# Substitutions in an antibody Fv against a Streptomyces helix-turn-helix protein

The target is a helix-turn-helix domain-containing protein from Streptomyces.

Target sequence, possibly a single domain: MSTRTYRLEDPGLLRRLMQRTGDGRAVSIRGLAEATGVHHSTIGHLLTGQQETASEDLAQAIADRVGVDLAILWIQDGRTARSLRRLVMTA

Starting Fv, numbered sequentially along each chain: VH: EVQLVESGGGLVQPGRSLRLSCTTSGFKFKYVSMSWFRQAPGKGLEWVGFIKDKLDNYTAEYAAFVKGRFTISRDDSRSIAYLQMTSLKPEDTAVYYCSRGLELGSYYEYWGQGTLVTVSS VL: DILMTQTPLSLSVTPGQPASISCKSSQSLLDSDGYNLLYWYLQKPGQSPQLLIYEASNRYSGVPERFSGSGSGTDFTLKIRRVEAEDVGVYYCMQSLQTPVTFGQGTKVEIK

Backbone model:
């Protein structure tokens, strides 16, 4: 089982990418929530930094919708030293 | 957890100045816009203005009644928004609230407890 | 400016009975994506405003099911199916489609 989580270090970068996605069109908070299958409050809380992390699936879906590689927006979140050692080997 | 705390209210004479502070925690202040609202005793809620974040060049907008007397500013390093009020009038007597948003069309889900400004001789 | 008009301005309700509050805007509150940027707040005595309904019809987290919002464009309604003592306070509608952000005058709900 992999329960990797990712940290959004720069909500400002996400907001900027939402204004001009990879195809040049903007996507709203509601549009991004719809495309990624989450409630729009989740996107809002990521953008405010109230929520700092997301699941691997959500982080990937957000990156895909705005048209960038996962690593542009997301850093794999820190875990316990034991947990991190195992997950690093599978990433 | 999200917290917003307004401070700096008090009794002041007409024509004087007062600066209110909105101290925040539980989110990344530098990525949000900040609004000020007010409520005169026994009256309804009224929007005072907002200030956007750095990505939008800290632009601010104000309600018409402000007429250049109030200025909204922010200190992103301290996570504080300010409302500088000058040329205060008795009609400015109100409880002042701050709240955060992200963009036009935001709803304001977190409000501070408010700080009372009384403008009286 | 978008004028927001609430009716009634005061409402006295027997506990357990329904309450209905109207909010009318001077122009449509639909945004370009088809969302109504209309919000309902409750201000209980001595407290700050709290969000009840966002985008006309969606209950905010933790809001009891007895609250519901409806309407579109310029005509909106907040309903409380069975008023409880804790529902006492002043209800405001708010639009955030454009600046200035504007509120209705408020509807004071009391238990008789």
């Amino acid at each position: 089982m992999s329960t990797r989580t990712y940290r959004l270090e720069d909500p400002g970068l996400l907001r900027r990418l939402m204004q001009r996605t990879g195809d040049g069109r903007a996507v709203s908070i509601r549009g991004l929530a719809e495309a990624t299958g989450v409630h729009h409050s989740t996107i809002g809380h990521l953008l405010t930094g109230q929520q700092e992390t997301a699941s691997e699936d959500l982080a990937q879906a957000i990156a895909d919708r705005v048209g960038v590689d996962l690593a542009i927006l997301w850093i794999q979140d820190g875990r316990t030293a034991r947990s991190l050692r195992r997950l690093v080997m599978t990433a | 957890e999200v917290q917003l705390v307004e401070s700096g209210g008090g009794l002041v004479q007409p024509g004087r100045s007062l600066r209110l502070s909105c101290t925040t925690s539980g989110f990344k202040f530098k990525y949000v816009s900040m609004s000020w609202f007010r409520q005169a005793p026994g009256k309804g809620l009224e929007w005072v203005g907002f200030i956007k974040d750095k990505l939008d060049n800290y632009t601010a907008e104000y309600a018409a009644f402000v007429k250049g007397r109030f200025t909204i500013s922010r200190d992103d390093s301290r996570s504080i928004a300010y409302l500088q009020m000058t040329s205060l009038k008795p009609e400015d007597t109100a409880v002042y609230y701050c709240s955060r948003g992200l963009e036009l069309g935001s709803y304001y889900e977190y409000w501070g407890q408010g700080t009372l400004v009384t403008v009286s001789s | 400016d978008i004028l927001m008009t609430q009716t009634p301005l005061s409402l006295s309700v027997t506990p357990g009975q329904p309450a209905s509050i109207s909010c009318k805007s001077s122009q449509s509150l639909l945004d370009s994506d088809g969302y109504n940027l209309l919000y309902w707040y409750l201000q209980k005595p001595g407290q700050s405003p709290q969000l009840l309904i966002y985008e006309a019809s969606n209950r905010y987290s933790g809001v009891p099911e007895r609250f519901s919002g409806s309407g579109s464009g310029t005509d909106f309604t907040l309903k409380i199916r069975r008023v409880e003592a804790e529902d006492v306070g002043v209800y405001y509608c708010m639009q955030s489609l454009q600046t200035p952000v504007t509120f209705g005058q408020g509807t004071k709900v009391e238990i008789k």

Every structure and binding effect described here is a computer prediction rather than a measurement.

## Round 1: F to T at VH position 27, E to L at VH position 103

Predicted binding is sharply reduced, so the starting design remains the incumbent. VH F27, in CDR-H1, rests against target T48 and Q50, while VH E103, in CDR-H3, only grazes target I29. Threonine may be too small to replace the ring, but the variant cannot be placed reliably, and either substitution could be responsible.

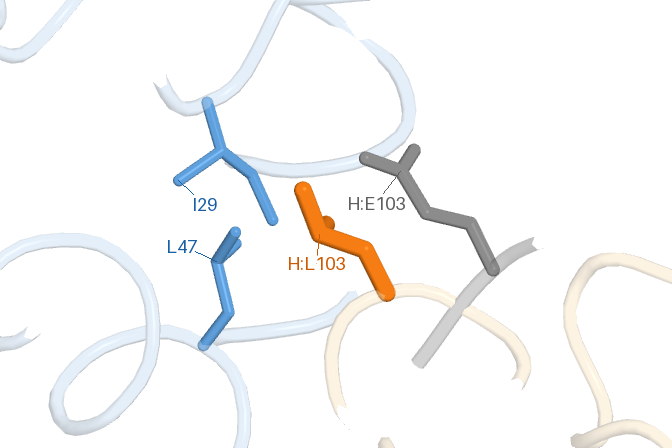
E to L at VH position 103, overlaid on the incumbent's pose near target I29 and L47, with the old side chain gray, the new orange and target residues blue. Only one of the repeated predictions is pictured each time, with dashes for its possible hydrogen bonds; the text counts only contacts that most of the models share.

## Round 2: G to E at VH position 105, L to R at VL position 37, N to W at VL position 58

This variant comes out ahead in the prediction, and all three substitutions carry forward. None of the old residues makes a lasting target contact. Now VL W58, in CDR-L2, lies against target R30 and H40, both natural partners for a broad aromatic ring. VH E105, in CDR-H3, meets target S28 and I29 and hydrogen-bonds to the latter's backbone. VL R37, in CDR-L1, merely brushes target S28. The tryptophan and glutamate are plausible contributors, though neither is tested alone.

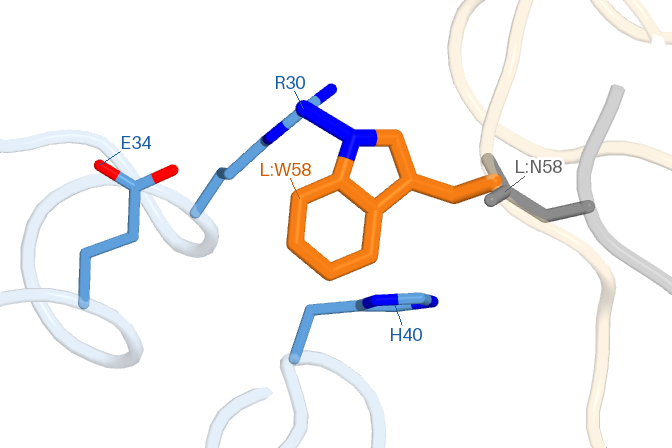
N to W at VL position 58, with target R30, E34 and H40.

## Round 3: Y to D at VH position 31, W to Y at VL position 58

The pair scores far below the incumbent and is dropped. VH Y31, in CDR-H1, covers target P11 and G12. Aspartate removes that ring and may bring negative charge near target D10, while tyrosine at VL 58 offers target R30 and H40 less surface. Without a dependable model of the complex, both explanations are tentative.

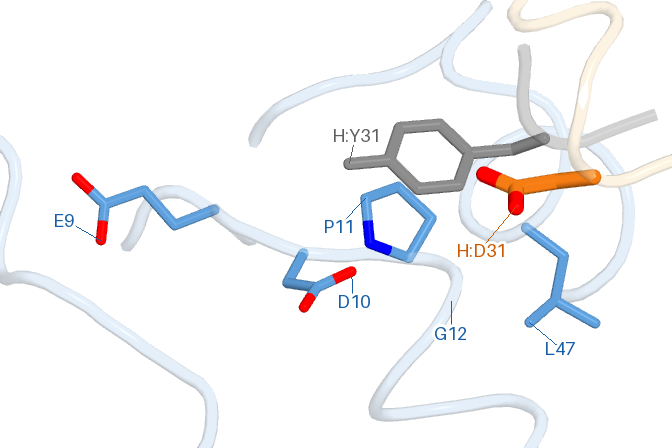
Y to D at VH position 31, with target D10, P11 and G12.

## Round 4: F to R at VH position 27, K to Y at VH position 28

These CDR-H1 substitutions fall far behind in the prediction. In the incumbent, VH F27 touches target Q50, and VH K28 makes a backbone hydrogen bond with target T48 and a salt bridge with target E52. Tyrosine could in principle keep the backbone bond, but not the charge pair. That loss may matter, though the variant's binding geometry is uncertain.

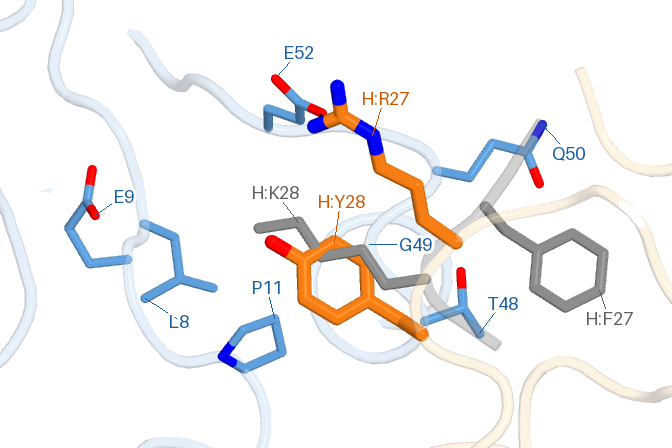
F to R at VH position 27 and K to Y at VH position 28, with target T48, Q50 and E52.

## Round 5: S to P at VH position 106, S to I at VL position 61

Predicted binding is improved, and both substitutions join the incumbent. Neither serine engages the target steadily. Nor does VH P106, and VL I61, in CDR-L2, only skims target H39 and S41, so direct contacts explain little. Proline may stiffen CDR-H3 in a useful shape. Elsewhere, VL W58 gains a hydrogen bond to target H39 and VL Y54 reaches target R30, although VH E103 loses a salt bridge to target R15.

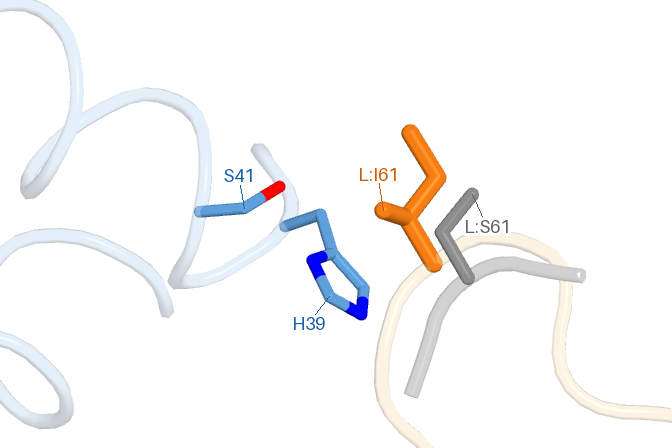
S to I at VL position 61, with target H39 and S41.

## Round 6: F to W at VH position 27, E to F at VH position 109

The incumbent stays, as this variant scores far below it. The larger ring at VH 27 keeps target T48 but loses Q50. In CDR-H3, VH E109 hydrogen-bonds to target H45, whereas phenylalanine finds no stable partner. VH L102 and L104 also shed contacts, suggesting that the added bulk disturbs how the loop sits.

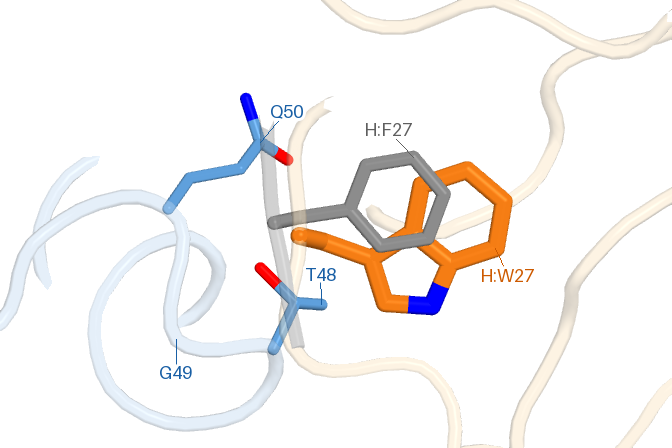
F to W at VH position 27, with target T48, G49 and Q50.

## Round 7: L to Y at VH position 104, S to W at VL position 57, R to T at VL position 59

Together these greatly reduce predicted binding. VH L104, in CDR-H3, fits against R15, M18 and Q19 on a target helix. Tyrosine retains only R15, perhaps because a flat ring fits less snugly than a branched chain. In CDR-L2, VL W57 loses serine's faint touch on target R30, and VL T59 lacks arginine's backbone hydrogen bond to target H39.

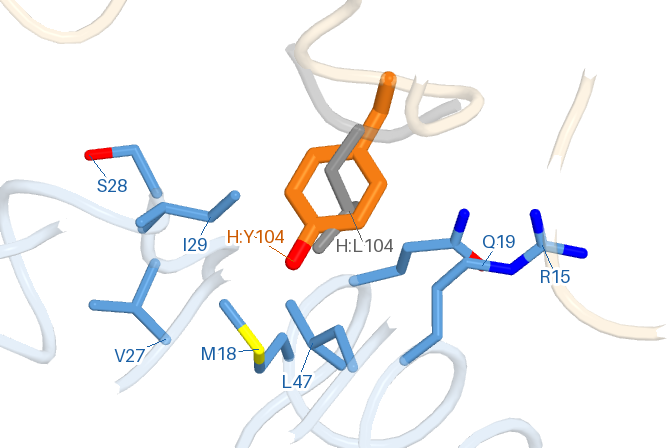
L to Y at VH position 104, with target R15, M18 and Q19.

## Round 8: W to K at VL position 58, R to L at VL position 59

This CDR-L2 pair comes out behind in the prediction. VL W58 spans target R30, E34, H39 and H40. Lysine still reaches R30 and H40, but its positive charge probably repels the arginine. VL L59 also gives up the backbone hydrogen bond to target H39, leaving only glancing contact.

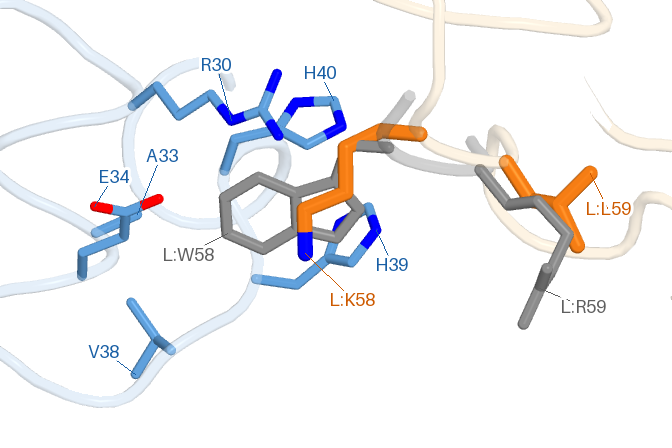
W to K at VL position 58 and R to L at VL position 59, with target R30, H39 and H40.

## Round 9: D to N at VH position 56, I to R at VL position 61

Predicted binding is essentially unchanged, and the incumbent is kept. Neutralizing VH D56, in CDR-H2, removes its salt bridge with target R15, while VL R61 turns a faint contact with target S41 into a hydrogen bond. The loss and gain may cancel, or both may be small.

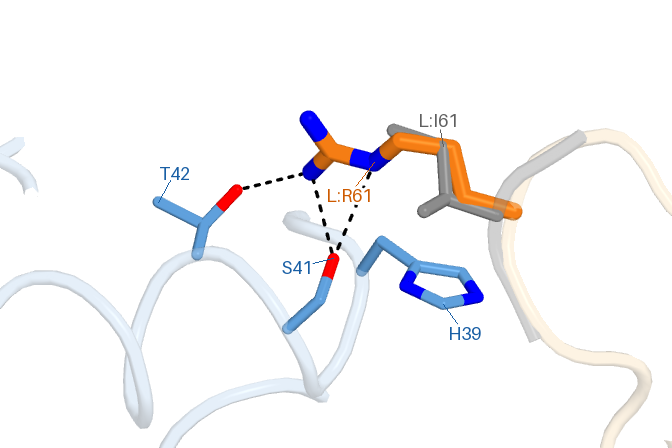
I to R at VL position 61, with target H39 and S41.

## Round 10: Y to K at VH position 31, D to S at VL position 33

The variant lands far behind in the prediction. VH K31 gains a salt bridge with target D10 and keeps P11, but loses tyrosine's contact with G12. In CDR-L1, VL S33 lacks aspartate's hydrogen bond to target S28, and CDR-L2 loses some contacts with target R30 and E34. The new charge pair apparently cannot repay these losses.

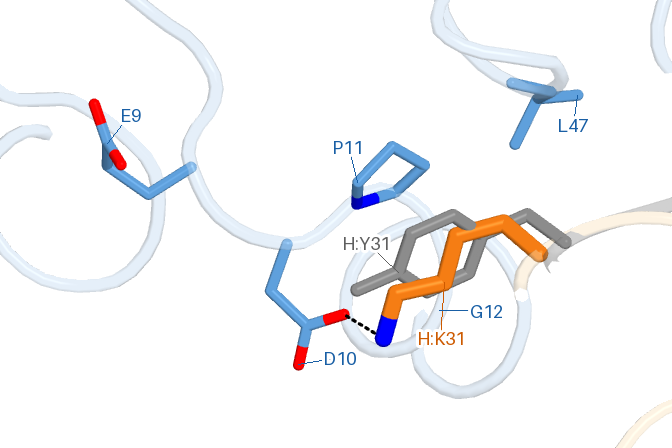
Y to K at VH position 31, with target D10, P11 and G12.

## Round 11: K to Y at VH position 28, R to V at VH position 100

Predicted binding is strongly reduced, and no trustworthy arrangement of the complex emerges. Tyrosine again removes the charge that pairs with target E52. VH R100, in CDR-H3, hydrogen-bonds to target T48 and Q50, which valine's nonpolar side chain cannot do. Both substitutions probably undermine the same patch.

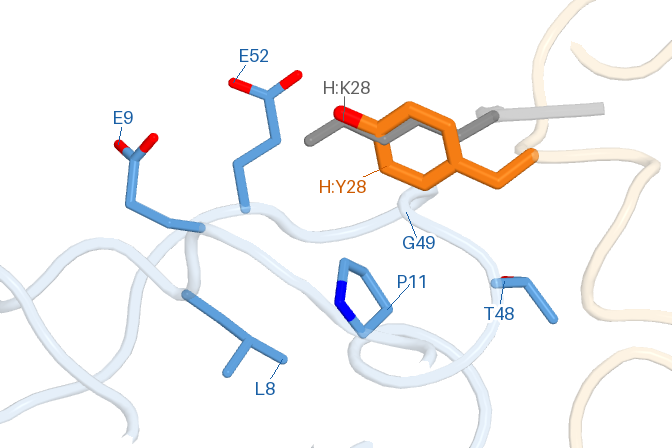
K to Y at VH position 28, with target T48, G49 and E52.

## Round 12: E to H at VH position 109, E to Q at VL position 55

This pair scores far below the incumbent. VH E109 hydrogen-bonds to target H45, and VL E55, in CDR-L2, forms a salt bridge with target R30. Glutamine preserves the shape without the charge, hinting that charge matters here. However, the histidine could equally be responsible, and the variant's placement is unresolved.

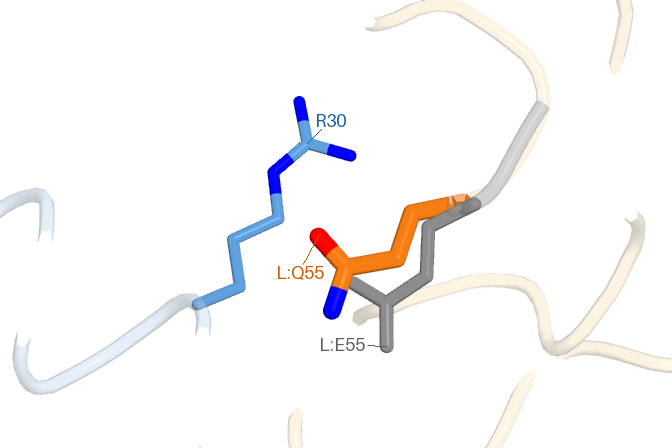
E to Q at VL position 55, overlaid on the incumbent's pose beside target R30.

## Round 13: G to H at VH position 101, L to I at VH position 102

These CDR-H3 substitutions score above the incumbent, and both are kept. VH H101, like the glycine, has no persistent target contact. VH I102 retains leucine's contacts with target G44, L47 and T48 but loses I29, as does VH E105. The contacts do not explain the gain; a more favorable loop shape is one possibility.

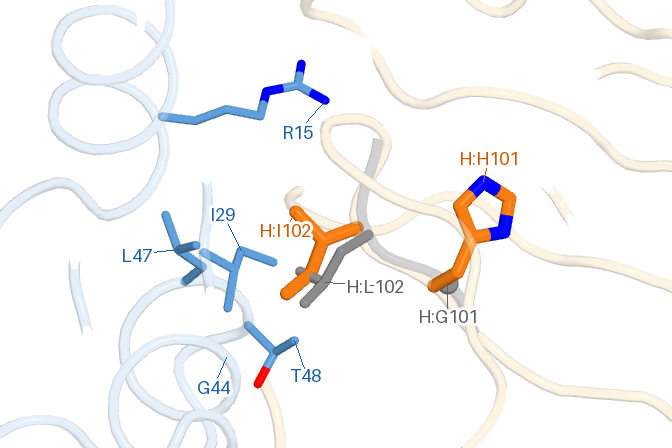
G to H at VH position 101 and L to I at VH position 102, with target I29, G44, L47 and T48.

## Round 14: W to K at VL position 58, I to S at VL position 61

A large reduction in predicted binding follows. VL K58 forfeits tryptophan's packing and again sits near the like charge of target R30. VL S61 loses isoleucine's light touch on target H39 and S41. VH contacts with target H45, T48 and Q50 also thin out, suggesting a disturbance across the interface.

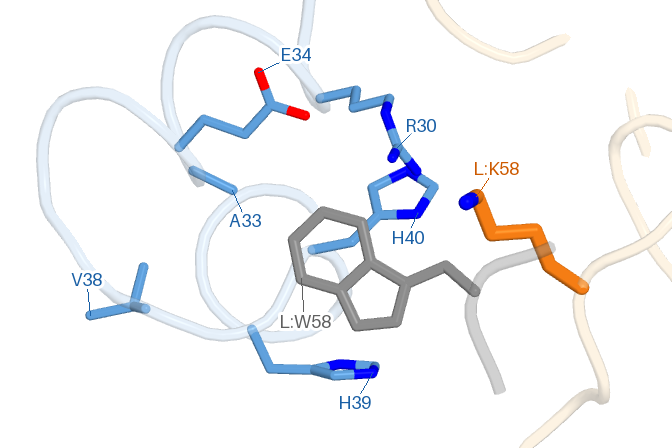
W to K at VL position 58, with target R30, E34, H39 and H40.

## Round 15: I to G at VH position 102, L to A at VH position 104

The prediction puts this variant far behind. In the incumbent, VH I102 covers target G44, L47 and T48, and VH L104 covers target R15, M18 and Q19. Glycine and alanine probably leave that space unfilled, though no reliable structure is available to confirm it.

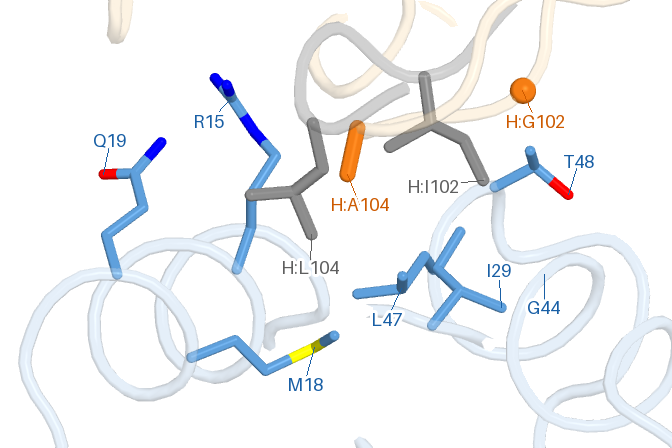
I to G at VH position 102 and L to A at VH position 104, with target R15, M18, L47 and T48.

## The final design and what the target wants

The best design is the incumbent from round 13, which also carries the substitutions from rounds 2 and 5. Its predicted binding is greatly improved over the start, and its interface is modelled with confidence.

Final sequence: VH: EVQLVESGGGLVQPGRSLRLSCTTSGFKFKYVSMSWFRQAPGKGLEWVGFIKDKLDNYTAEYAAFVKGRFTISRDDSRSIAYLQMTSLKPEDTAVYYCSRHIELEPYYEYWGQGTLVTVSS VL: DILMTQTPLSLSVTPGQPASISCKSSQSLLDSDGYNRLYWYLQKPGQSPQLLIYEASWRYIGVPERFSGSGSGTDFTLKIRRVEAEDVGVYYCMQSLQTPVTFGQGTKVEIK

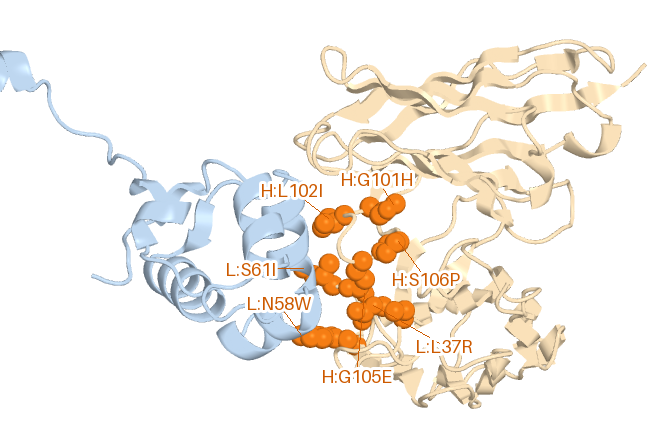
The final complex, with the target pale blue, the binder pale orange and side chains that differ from the start as orange spheres.

Because substitutions always come in groups here, preferences at single positions are inferences. The predictions favor branched hydrophobic residues at VH 102 and 104 against the target's helices. They also favor particular rings: phenylalanine at VH 27 by target T48 and Q50, tyrosine at VH 31 over target P11 and G12, and tryptophan at VL 58 across target R30, E34, H39 and H40.

Around this packing, the favored designs keep complementary polar partners: VH K28 for target E52, VH R100 for target T48 and Q50, VH E109 for target H45, VL D33 for target S28, VL E55 for target R30 and VL R59 for target H39. VH D53 and D56 both pair with target R15, though D56 appears replaceable when VL 61 is arginine.

The predictions disfavor variants that put positive charge beside target R30, strip the hydrophobic side chains from CDR-H3, or introduce bulkier aromatic residues at VH 27 or 104.